# An antibody Fv against the enamine deaminase RidA

The starting design was an antibody Fv set against a mostly helical patch of RidA, an actinomycete enamine deaminase of the YjgF/YER057c/UK114 family. All structures and binding effects described here came from computation rather than measurement.

Target sequence: MTRKIVLGGILEQFERAFANVHATLEHAGGKPTDLVDVTSYLTDIDDYQRNGKAIGQKWREMAGTEYPAMAGIGVTQLWQPEALIEIQGVAYLGDE

Starting design: VH: QVQLQESGPGLVAPSQSLSITCTVSGFSLTRYSVNWVRQPPGKGLEWLGMIFVFGKTSYNSALKSRLSISKDNSKSQVFLKMNSLHTDDTARYYCARTRNLAFDYWGQGTTVTVSS VL: DIVLTQSPASLSASVGETVTITCRASGNVGDDLAWYQQKQGKSPQLLVYYADDLADGVPSRFSGSGSGTQYSLKINSLQPDDFGSYYCQHYFGDVWTFGGGTKLEIK

Modelled complex:
Amino acid sequence: MTRKIVLGGILEQFERAFANVHATLEHAGGKPTDLVDVTSYLTDIDDYQRNGKAIGQKWREMAGTEYPAMAGIGVTQLWQPEALIEIQGVAYLGDE
Amino acid sequence: QVQLQESGPGLVAPSQSLSITCTVSGFSLTRYSVNWVRQPPGKGLEWLGMIFVFGKTSYNSALKSRLSISKDNSKSQVFLKMNSLHTDDTARYYCARTRNLAFDYWGQGTTVTVSS
Amino acid sequence: DIVLTQSPASLSASVGETVTITCRASGNVGDDLAWYQQKQGKSPQLLVYYADDLADGVPSRFSGSGSGTQYSLKINSLQPDDFGSYYCQHYFGDVWTFGGGTKLEIK
């Protein structure tokens, strides 16, 4: 019996993906301010851009107004078919 | 279902420290930031500070030297500490959740009286 | 430092009237302005976010407007339940600020 996880729309998926970046950083002993680069992989760039204000507002709610370098890359599909976004971060953990 | 509830000491002596706990349910502190707001009797709302999802804090600049906010995600609790209390710190203290760059859910508040 | 000045500080009105409360910012606050209602003895409740978006469950007789430094909350056809205090709020640079409040009383 196969069960698929319902991921929601772009804003809900952004929230989850961004929280996962934090969880990975915290596990490695880092903080969100250690992020120096963020890449978003998007199945629908236009959908992301239409929601760009709301996504930016959610980012500020979660992490504040300091932003790393950011890029968005359009892809045909992510590993899970329902996925709209995946976020990868690069962090520098050289000092506190 | 979304709820926030403040628990505090009620009465505190001047020069002592205040500690208030905000217990949340119906949402995760890994997804939403939380703010502290106070309201002296008969007066307006004053923002005290916040803790972001990832643990960064920000404070009202006039009170920053006396304030500390922390949280425990696993216990669903946010903590406010204020040092060096004065009688004019008497107020109702609220915690509130951030969403859409506004405070969409508030606790009922807890009254703290600073008096000898 | 951004200062929010609400006017009037108090207002008397009758049921069925339309009232407007203003919030003036000392600098441009963009869309990051909210309005709250607080009834006597109760916690504040969100009415408006992003300057003009109604929060869930808020009646359409409430409306927010404005941009830059001038913002307004309008209440059409006042109901008995609308009397209380109203606050504007903005967010800038990781800091939140409330206006001084407007007390709306029954005439």
């Amino acid at each position: 019996m196969t069960r698929k996880i319902v991921l929601g729309g772009i804003l809900e998926q952004f929230e989850r993906a961004f929280a996962n970046v934090h969880a990975t950083l915290e596990h490695a002993g880092g903080k969100p301010t250690d992020l120096v680069d963020v890449t978003s992989y998007l199945t629908d760039i236009d959908d992301y851009q239409r929601n760009g204000k709301a996504i930016g507002q959610k980012w500020r709610e979660m992490a504040g107004t300091e932003y790393p370098a950011m890029a968005g890359i359009g892809v045909t599909q992510l590993w899970q078919p329902e996925a709209l976004i995946e976020i990868q971060g690069v962090a520098y953990l050289g000092d506190e | 279902q979304v709820q926030l509830q403040e628990s505090g000491p009620g009465l505190v002596a001047p020069s002592q420290s205040l500690s208030i706990t905000c217990t949340v349910s119906g949402f995760s502190l890994t997804r939403y930031s939380v703010n502290w707001v106070r309201q002296p009797p008969g007066k307006g709302l004053e923002w005290l500070g916040m803790i972001f999802v990832f643990g960064k804090t920000s404070y009202n600049s006039a009170l920053k030297s006396r304030l500390s906010i922390s949280k425990d995600n696993s216990k669903s609790q946010v903590f406010l500490k204020m040092n060096s209390l004065h009688t004019d710190d008497t107020a109702r203290y609220y915690c509130a959740r951030t969403r859409n760059l506004a405070f969409d859910y508030w606790g009922q508040g807890t009254t703290v009286t600073v008096s000898s | 430092d951004i200062v929010l000045t609400q006017s009037p500080a108090s207002l008397s009105a009758s049921v069925g009237e339309t009232v407007t409360i203003t919030c003036r910012a000392s600098g441009n606050v963009g869309d990051d302005l909210a309005w709250y209602q607080q009834k006597q003895g109760k916690s504040p409740q969100l009415l408006v976010y992003y300057a003009d978006d109604l929060a869930d469950g808020v009646p359409s007789r409430f409306s927010g407007s404005g941009s830059g430094t001038q913002y307004s909350l309008k209440i059409n056809s006042l109901q008995p339940d609308d009397f209380g205090s109203y606050y504007c709020q903005h967010y800038f640079g990781d800091v939140w600020t409330f206006g001084g409040g407007t007390k709306l009383e029954i005439k």

Residues are numbered sequentially along each chain. H: and L: mark the antibody's heavy and light chains, and unprefixed residues belong to the target.

In CDR-H2, H:Phe54 lay against Phe18, His22, Pro32, Met62 and Ala63, while CDR-H3 met Gln57 and Glu61. Salt bridges joined H:Arg31 to Glu15, L:Asp31 to Lys53 and L:Asp32 to Arg60. Each subsequent design was built on, and compared with, the best so far, called the incumbent.

## H:F52L, H:R99K and L:Y50D

H:Phe52 covered Met62, Ala63 and Gly64, H:Arg99 grazed Glu61, and L:Tyr50 leaned on Gln57 and hydrogen-bonded to it. Together, the changes were predicted to make a tighter binder, which became the incumbent.

H:Leu52 retained Ala63, H:Lys99 stayed peripheral, and L:Asp50 kept the hydrogen bond. H:Phe54 reached Ala19 and H:Lys56 paired with Glu66, although the L:Asp31 salt bridge and hydrogen bonds from H:Ser33 and H:Val53 disappeared. An acid near Lys53 may have helped, but the changes' contributions could not be separated.

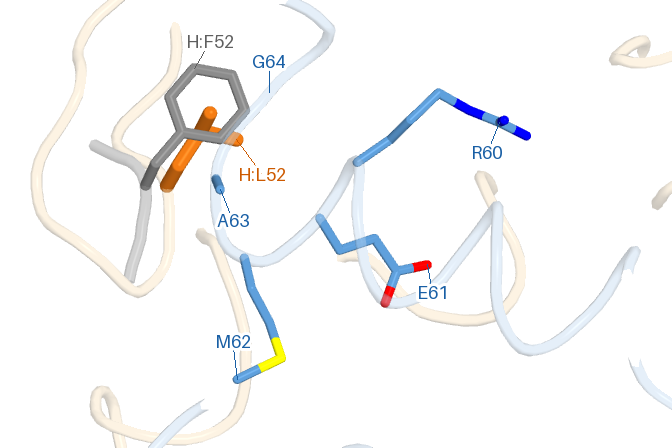
H:F52L beside target residues Arg60 to Gly64, with the old side chain gray, the new one orange and the target's residues blue. Each close-up shows one of several predicted models, with close polar atoms joined by dashes; the text counts only contacts that most of the models share.

## H:S33G and L:D32E

H:Ser33 now only brushed Glu61, and L:Asp32, in CDR-L1, only brushed Gln57 and Arg60. This variant's predicted affinity rose above the incumbent's, and both changes were kept.

H:Gly33 made no lasting contact, while L:Glu32 hydrogen-bonded to Gln57 and formed a salt bridge with Arg60. L:Tyr91 stopped resting on Arg60. Glutamate's extra methylene plausibly improved its reach, though the glycine may also have contributed.

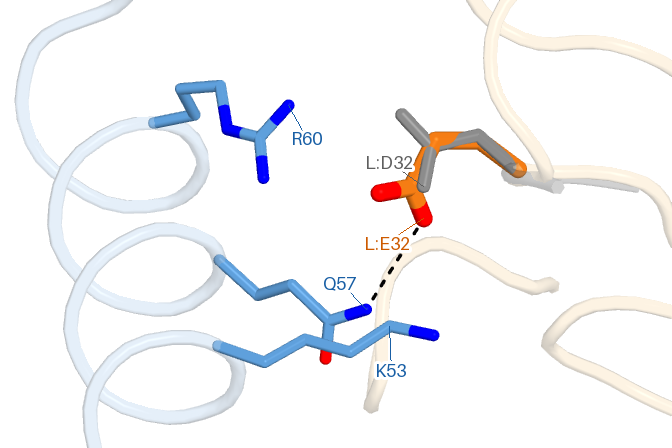
L:D32E with target residues Lys53, Gln57 and Arg60.

## L:G93T

L:Gly93, in CDR-L3, had only a glancing contact with Thr65. Threonine was predicted to enhance affinity, and this design became the incumbent.

L:Thr93 itself merely skimmed Arg60. Elsewhere, H:Val53 settled against Glu61, H:Leu101 met Arg60, and the L:Tyr91 backbone hydrogen-bonded to Arg60, while contacts with Lys58, Ala63 and Gly64 were lost. Replacing a flexible glycine may have steadied the loop and helped indirectly.

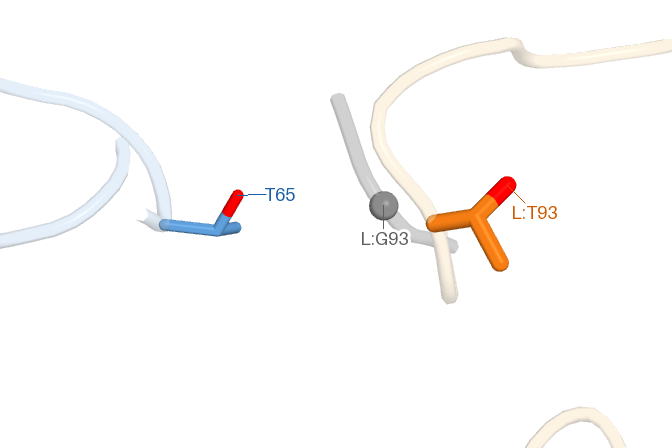
L:G93T near target residue Thr65.

## H:F54M and L:E32D

H:Phe54 occupied the largely hydrophobic patch around Phe18 and Met62, and L:Glu32 paired with Arg60. With both replaced, the incumbent remained the better predicted binder.

H:Met54 kept most of the patch but missed Ala19, L:Asp32 preserved the salt bridge, and H:Val53 left Glu61. A flexible methionine may fill this site less well than a flat ring, although the shorter acid could share the blame.

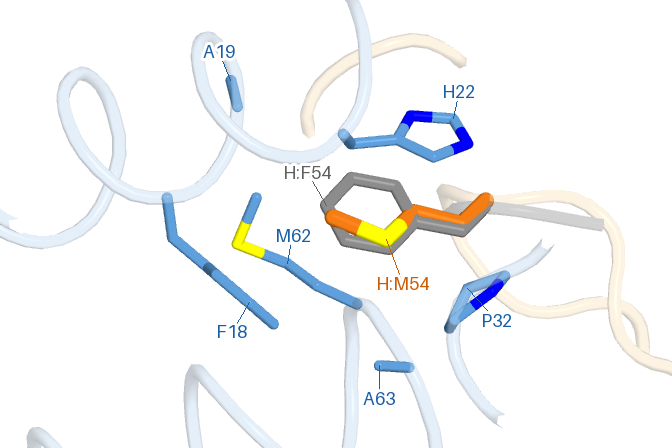
H:F54M among target residues Phe18, Ala19, His22, Pro32, Met62 and Ala63.

## H:L101Q

H:Leu101, in CDR-H3, lay against Gln57, Arg60 and Glu61, its backbone hydrogen-bonded to Glu61. Glutamine was predicted to make the binder looser than the incumbent.

H:Gln101 hydrogen-bonded to the Gln57 backbone and still touched Arg60, but lost Glu61. H:Val53, L:Asp50 and L:Asp94 also shed contacts. Polar target residues have nonpolar stems, and leucine probably fitted against these better than an amide could.

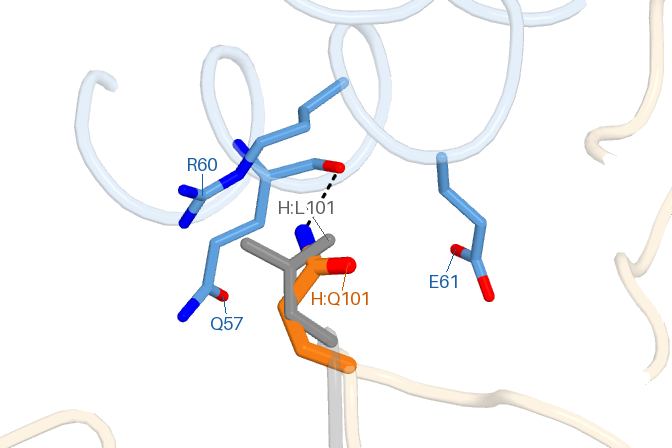
H:L101Q with target residues Gln57, Arg60 and Glu61.

## H:L101T and L:D94N

H:Leu101 spanned Gln57, Arg60 and Glu61, while L:Asp94 touched and hydrogen-bonded to Thr65. The variant's computed affinity sank far below the incumbent's.

H:Thr101 reached only Gln57, L:Asn94 scarcely met Thr65, and L:Asp50 lost its contact with Lys53, including a salt bridge. Threonine was probably too short to replace leucine, but the weakened hold on Thr65 may have mattered too.

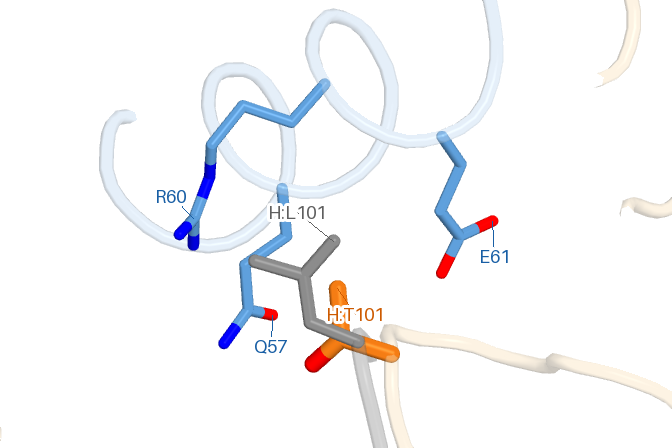
H:L101T with target residues Gln57, Arg60 and Glu61.

## H:L52H, H:N100L and L:V29I

H:Leu52 rested on Glu61, the H:Asn100 backbone hydrogen-bonded to Glu61, and L:Val29 had no persistent target contact. The combination was predicted to enhance affinity and became the incumbent.

H:His52 hydrogen-bonded to the backbones of Arg60 and Glu61. H:Leu100 kept the backbone bond and added contact with Gln57 and Lys58, while L:Ile29 stayed off the interface. Glu61 lost its hydrogen bond to H:Leu101 but gained one to H:Gly33, along with contact from H:Met50, and L:Glu32 bonded to Gln57. A polar ring facing exposed backbone and a leucine covering side-chain stems were both plausible contributors.

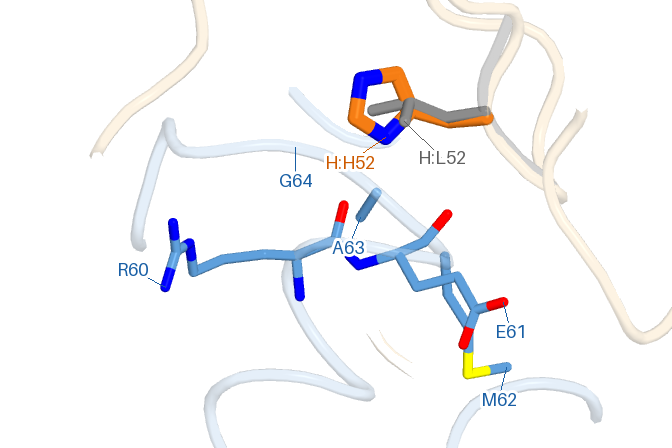
H:L52H beside target residues Arg60 to Gly64.

## H:L100Y, L:D50G and L:F92M

H:Leu100 covered Gln57 and Lys58, L:Asp50 touched Lys53 and hydrogen-bonded to Gln57, and L:Phe92 grazed Arg60. The incumbent stayed ahead of this design in predicted binding.

All three replacements made only faint contact. L:Asp94 gained a hydrogen bond to the Thr65 backbone, but L:Glu32 lost its bond to Gln57. Loosening the hold on Gln57 from several sides probably accounted for the decline.

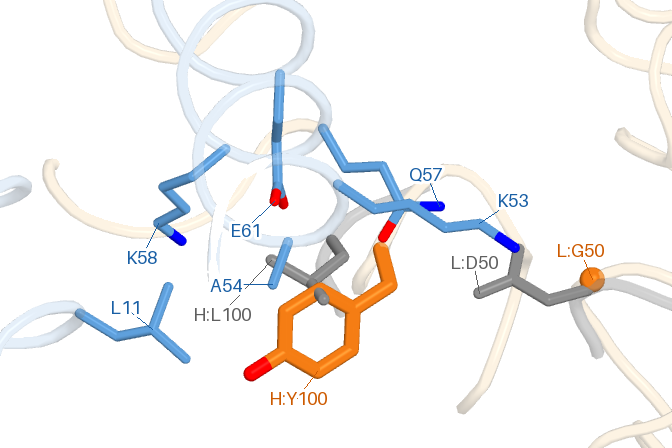
H:L100Y and L:D50G with target residues Leu11, Lys53, Ala54, Gln57, Lys58 and Glu61.

## H:Y32Q, H:L101R and L:Y91V

H:Tyr32 brushed Glu61, H:Leu101 lay across Gln57, Arg60 and Glu61, and the L:Tyr91 backbone bonded to Arg60. These changes were predicted to make a much looser binder.

The Fv could not be placed reliably on the target, so its new contacts were unknown. Arginine beside Arg60 might have brought repulsion, and valine might have left a gap where the ring had been.

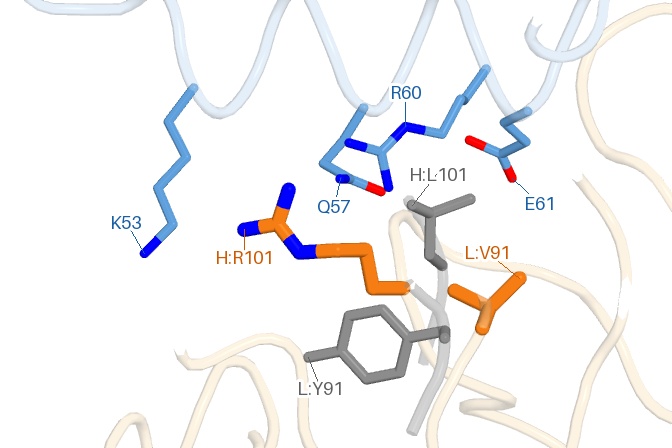
H:L101R and L:Y91V with target residues Lys53, Gln57, Arg60 and Glu61.

## H:R31G, H:L101I and L:Y91R

H:Arg31 formed the salt bridge with Glu15, while H:Leu101 and L:Tyr91 both engaged Arg60. Predicted affinity fell far below the incumbent's.

No dependable binding arrangement emerged. Glycine could not supply a salt bridge, isoleucine moved the branch point at position 101, and arginine introduced positive charge near Arg60. Any of these could have contributed.

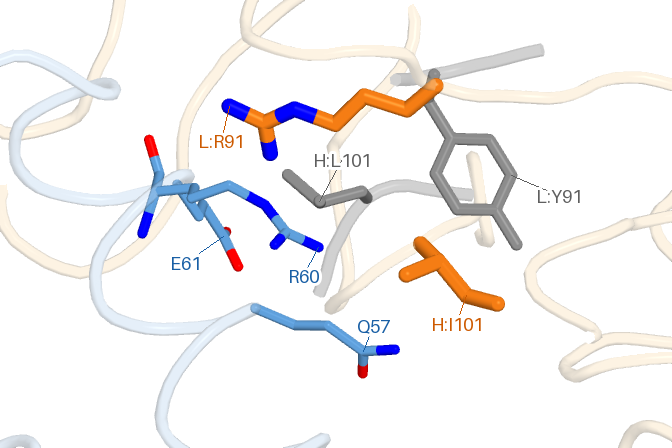
H:L101I and L:Y91R with target residues Gln57, Arg60 and Glu61.

## H:H52F, H:K99R and H:L100H

H:His52 bonded to the Arg60 and Glu61 backbones, H:Lys99 skimmed Glu61, and H:Leu100 covered Gln57 and Lys58. This set, which restored two starting residues, was predicted to reduce affinity.

H:Phe52 touched Arg60, Glu61 and Gly64 but could not replace histidine's hydrogen bonds. H:Arg99 and H:His100 made little contact, H:Gly33 and H:Met50 disengaged from Glu61, and L:Glu32 lost its bond to Gln57. The losses at positions 52 and 100 were the likeliest causes.

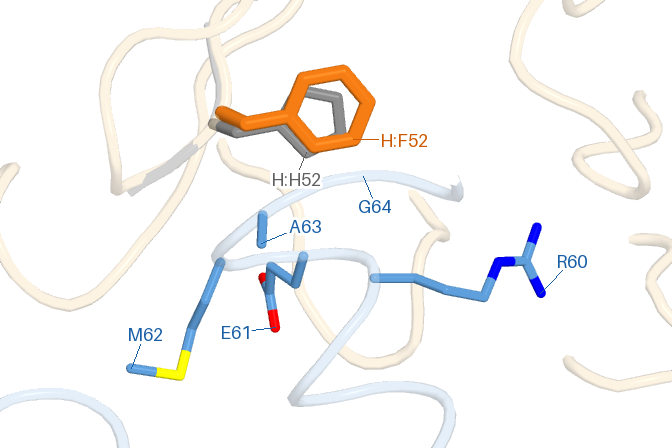
H:H52F beside target residues Arg60 to Gly64.

## H:L100V, L:D31T and L:D50L

H:Leu100 and L:Asp50 both engaged Gln57, and L:Asp50 also touched Lys53, which L:Asp31 only grazed. After these changes, the incumbent was by far the better predicted binder.

The modelled complex was too uncertain to interpret. Removing two acids near Lys53 may have weakened electrostatic attraction, and valine may have lacked leucine's reach.

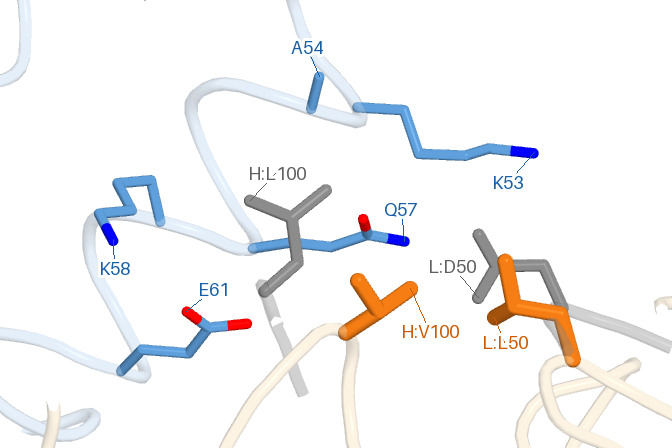
H:L100V and L:D50L with target residues Lys53, Ala54, Gln57, Lys58 and Glu61.

## L:Y91Q

L:Tyr91, in CDR-L3, hydrogen-bonded to Arg60 through its backbone. This single change was predicted to make the binder much looser.

L:Gln91 hardly reached Arg60. Although L:Asp94 gained contacts with Gly64 and Thr65, H:Met50 and H:Leu101 lost Glu61, and H:Leu100 lost Lys58. Glutamine has the same backbone atoms, so the tyrosine ring had probably been positioning both its own loop and the neighboring heavy-chain residues.

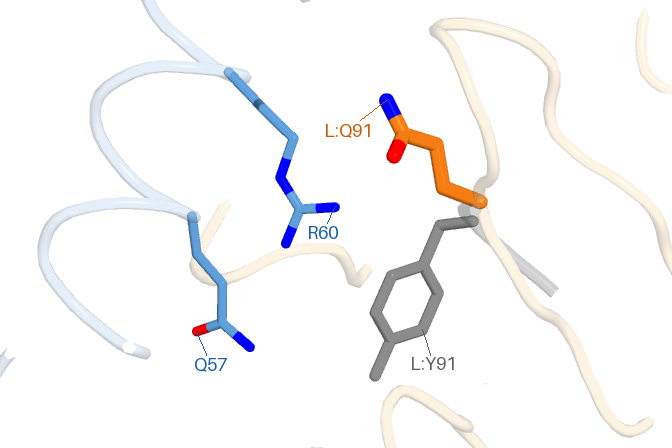
L:Y91Q with target residues Gln57 and Arg60.

## L:D50Y

L:Asp50, in CDR-L2, touched Lys53 and hydrogen-bonded to Gln57. With the starting tyrosine restored, predicted affinity dropped far below the incumbent's.

L:Tyr50 lay against both residues, but neither it nor L:Glu32 hydrogen-bonded to Gln57. H:Arg31 gained a backbone bond to Lys58. This isolated change suggested that a compact acid suited the site much better than a broad, neutral ring.

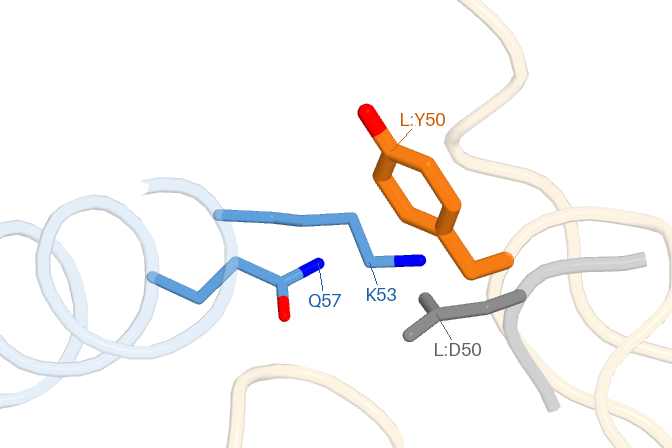
L:D50Y with target residues Lys53 and Gln57.

## H:F54N, L:D50Y and L:D94P

H:Phe54 filled the hydrophobic patch, L:Asp50 engaged Lys53 and Gln57, and L:Asp94 now only brushed Thr65. The changes were predicted to reduce affinity sharply.

No trustworthy complex was obtained. L:D50Y had already been costly alone, so the other effects remained uncertain, though a small, polar asparagine seemed a poor match for Phe18 and Met62.

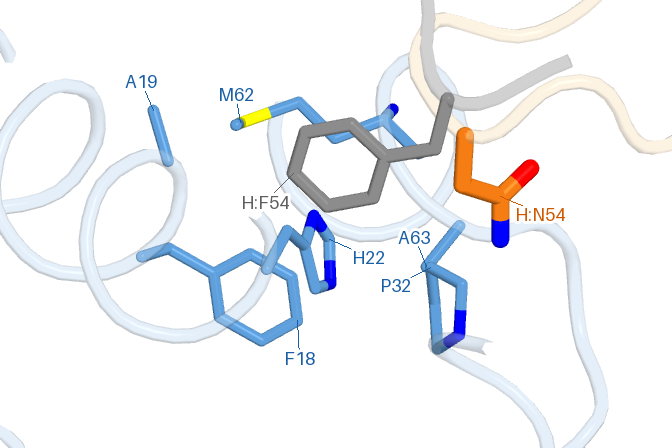
H:F54N among target residues Phe18, Ala19, His22, Pro32, Met62 and Ala63.

## H:T98S

H:Thr98, in CDR-H3, touched and hydrogen-bonded to Glu61. The serine variant roughly matched the incumbent in predicted binding and was not adopted.

H:Ser98 made little contact, and H:Gly33 lost its bond to Glu61. However, H:His52 settled against Glu61 and H:Leu101 regained its backbone bond there, which apparently compensated.

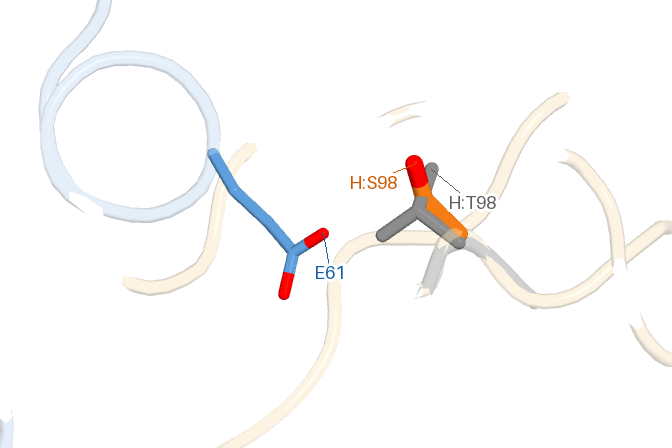
H:T98S beside target residue Glu61.

## H:V53I, H:F54W and H:L101F

H:Val53 lay against Glu61 and Met62, H:Phe54 filled the adjacent patch, and both made backbone-to-backbone hydrogen bonds with the target. H:Leu101 spanned Gln57, Arg60 and Glu61. Enlarging all three was predicted to make a much looser binder.

The Fv's position could not be established. Crowding was a plausible cause, but no single change could be blamed.

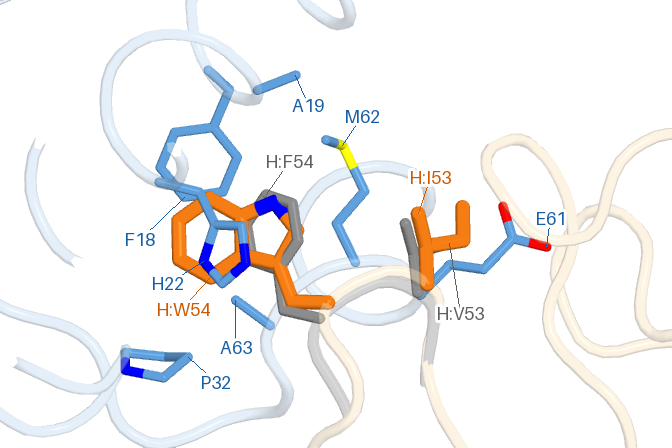
H:F54W and H:V53I with target residues Phe18, Ala19, His22, Pro32, Glu61, Met62 and Ala63.

## The resulting design and what the target favored

The best design overall came from the round that introduced H:L52H, H:N100L and L:V29I. It also carried H:S33G, H:R99K, L:D32E, L:Y50D and L:G93T. Its interface was modelled with confidence, and it was predicted to bind far better than the start.

Final design: VH: QVQLQESGPGLVAPSQSLSITCTVSGFSLTRYGVNWVRQPPGKGLEWLGMIHVFGKTSYNSALKSRLSISKDNSKSQVFLKMNSLHTDDTARYYCARTKLLAFDYWGQGTTVTVSS VL: DIVLTQSPASLSASVGETVTITCRASGNIGDELAWYQQKQGKSPQLLVYDADDLADGVPSRFSGSGSGTQYSLKINSLQPDDFGSYYCQHYFTDVWTFGGGTKLEIK

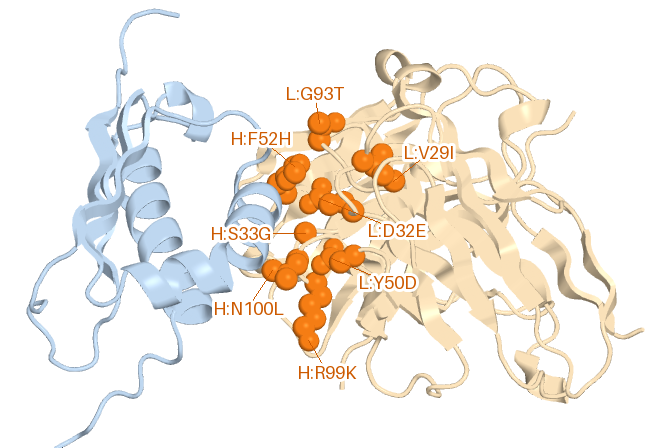
The whole final complex, with the target pale blue, the binder pale orange and the side chains that differ from the start as orange spheres.

The predictions favored a close fit around Gln57, Arg60 and Glu61, supported by phenylalanine at H:54 on the hydrophobic patch and arginine at H:31 facing Glu15. The clearest preferences, each tested alone, were for leucine at H:101 across the side-chain stems, a compact acid at L:50 near Lys53 and Gln57, tyrosine at L:91 beside Arg60, and threonine over glycine at L:93. Histidine at H:52 for the exposed backbone, leucine at H:100 and glutamate at L:32 were supported only in combinations. H:98 tolerated serine.

The predictions argued against glutamine at H:101 or L:91 and tyrosine at L:50. More tentatively, they disfavored removing the acids near Lys53, adding positive charge beside Arg60, and changing the size or shape of the hydrophobic side chains at H:54, H:100 and H:101.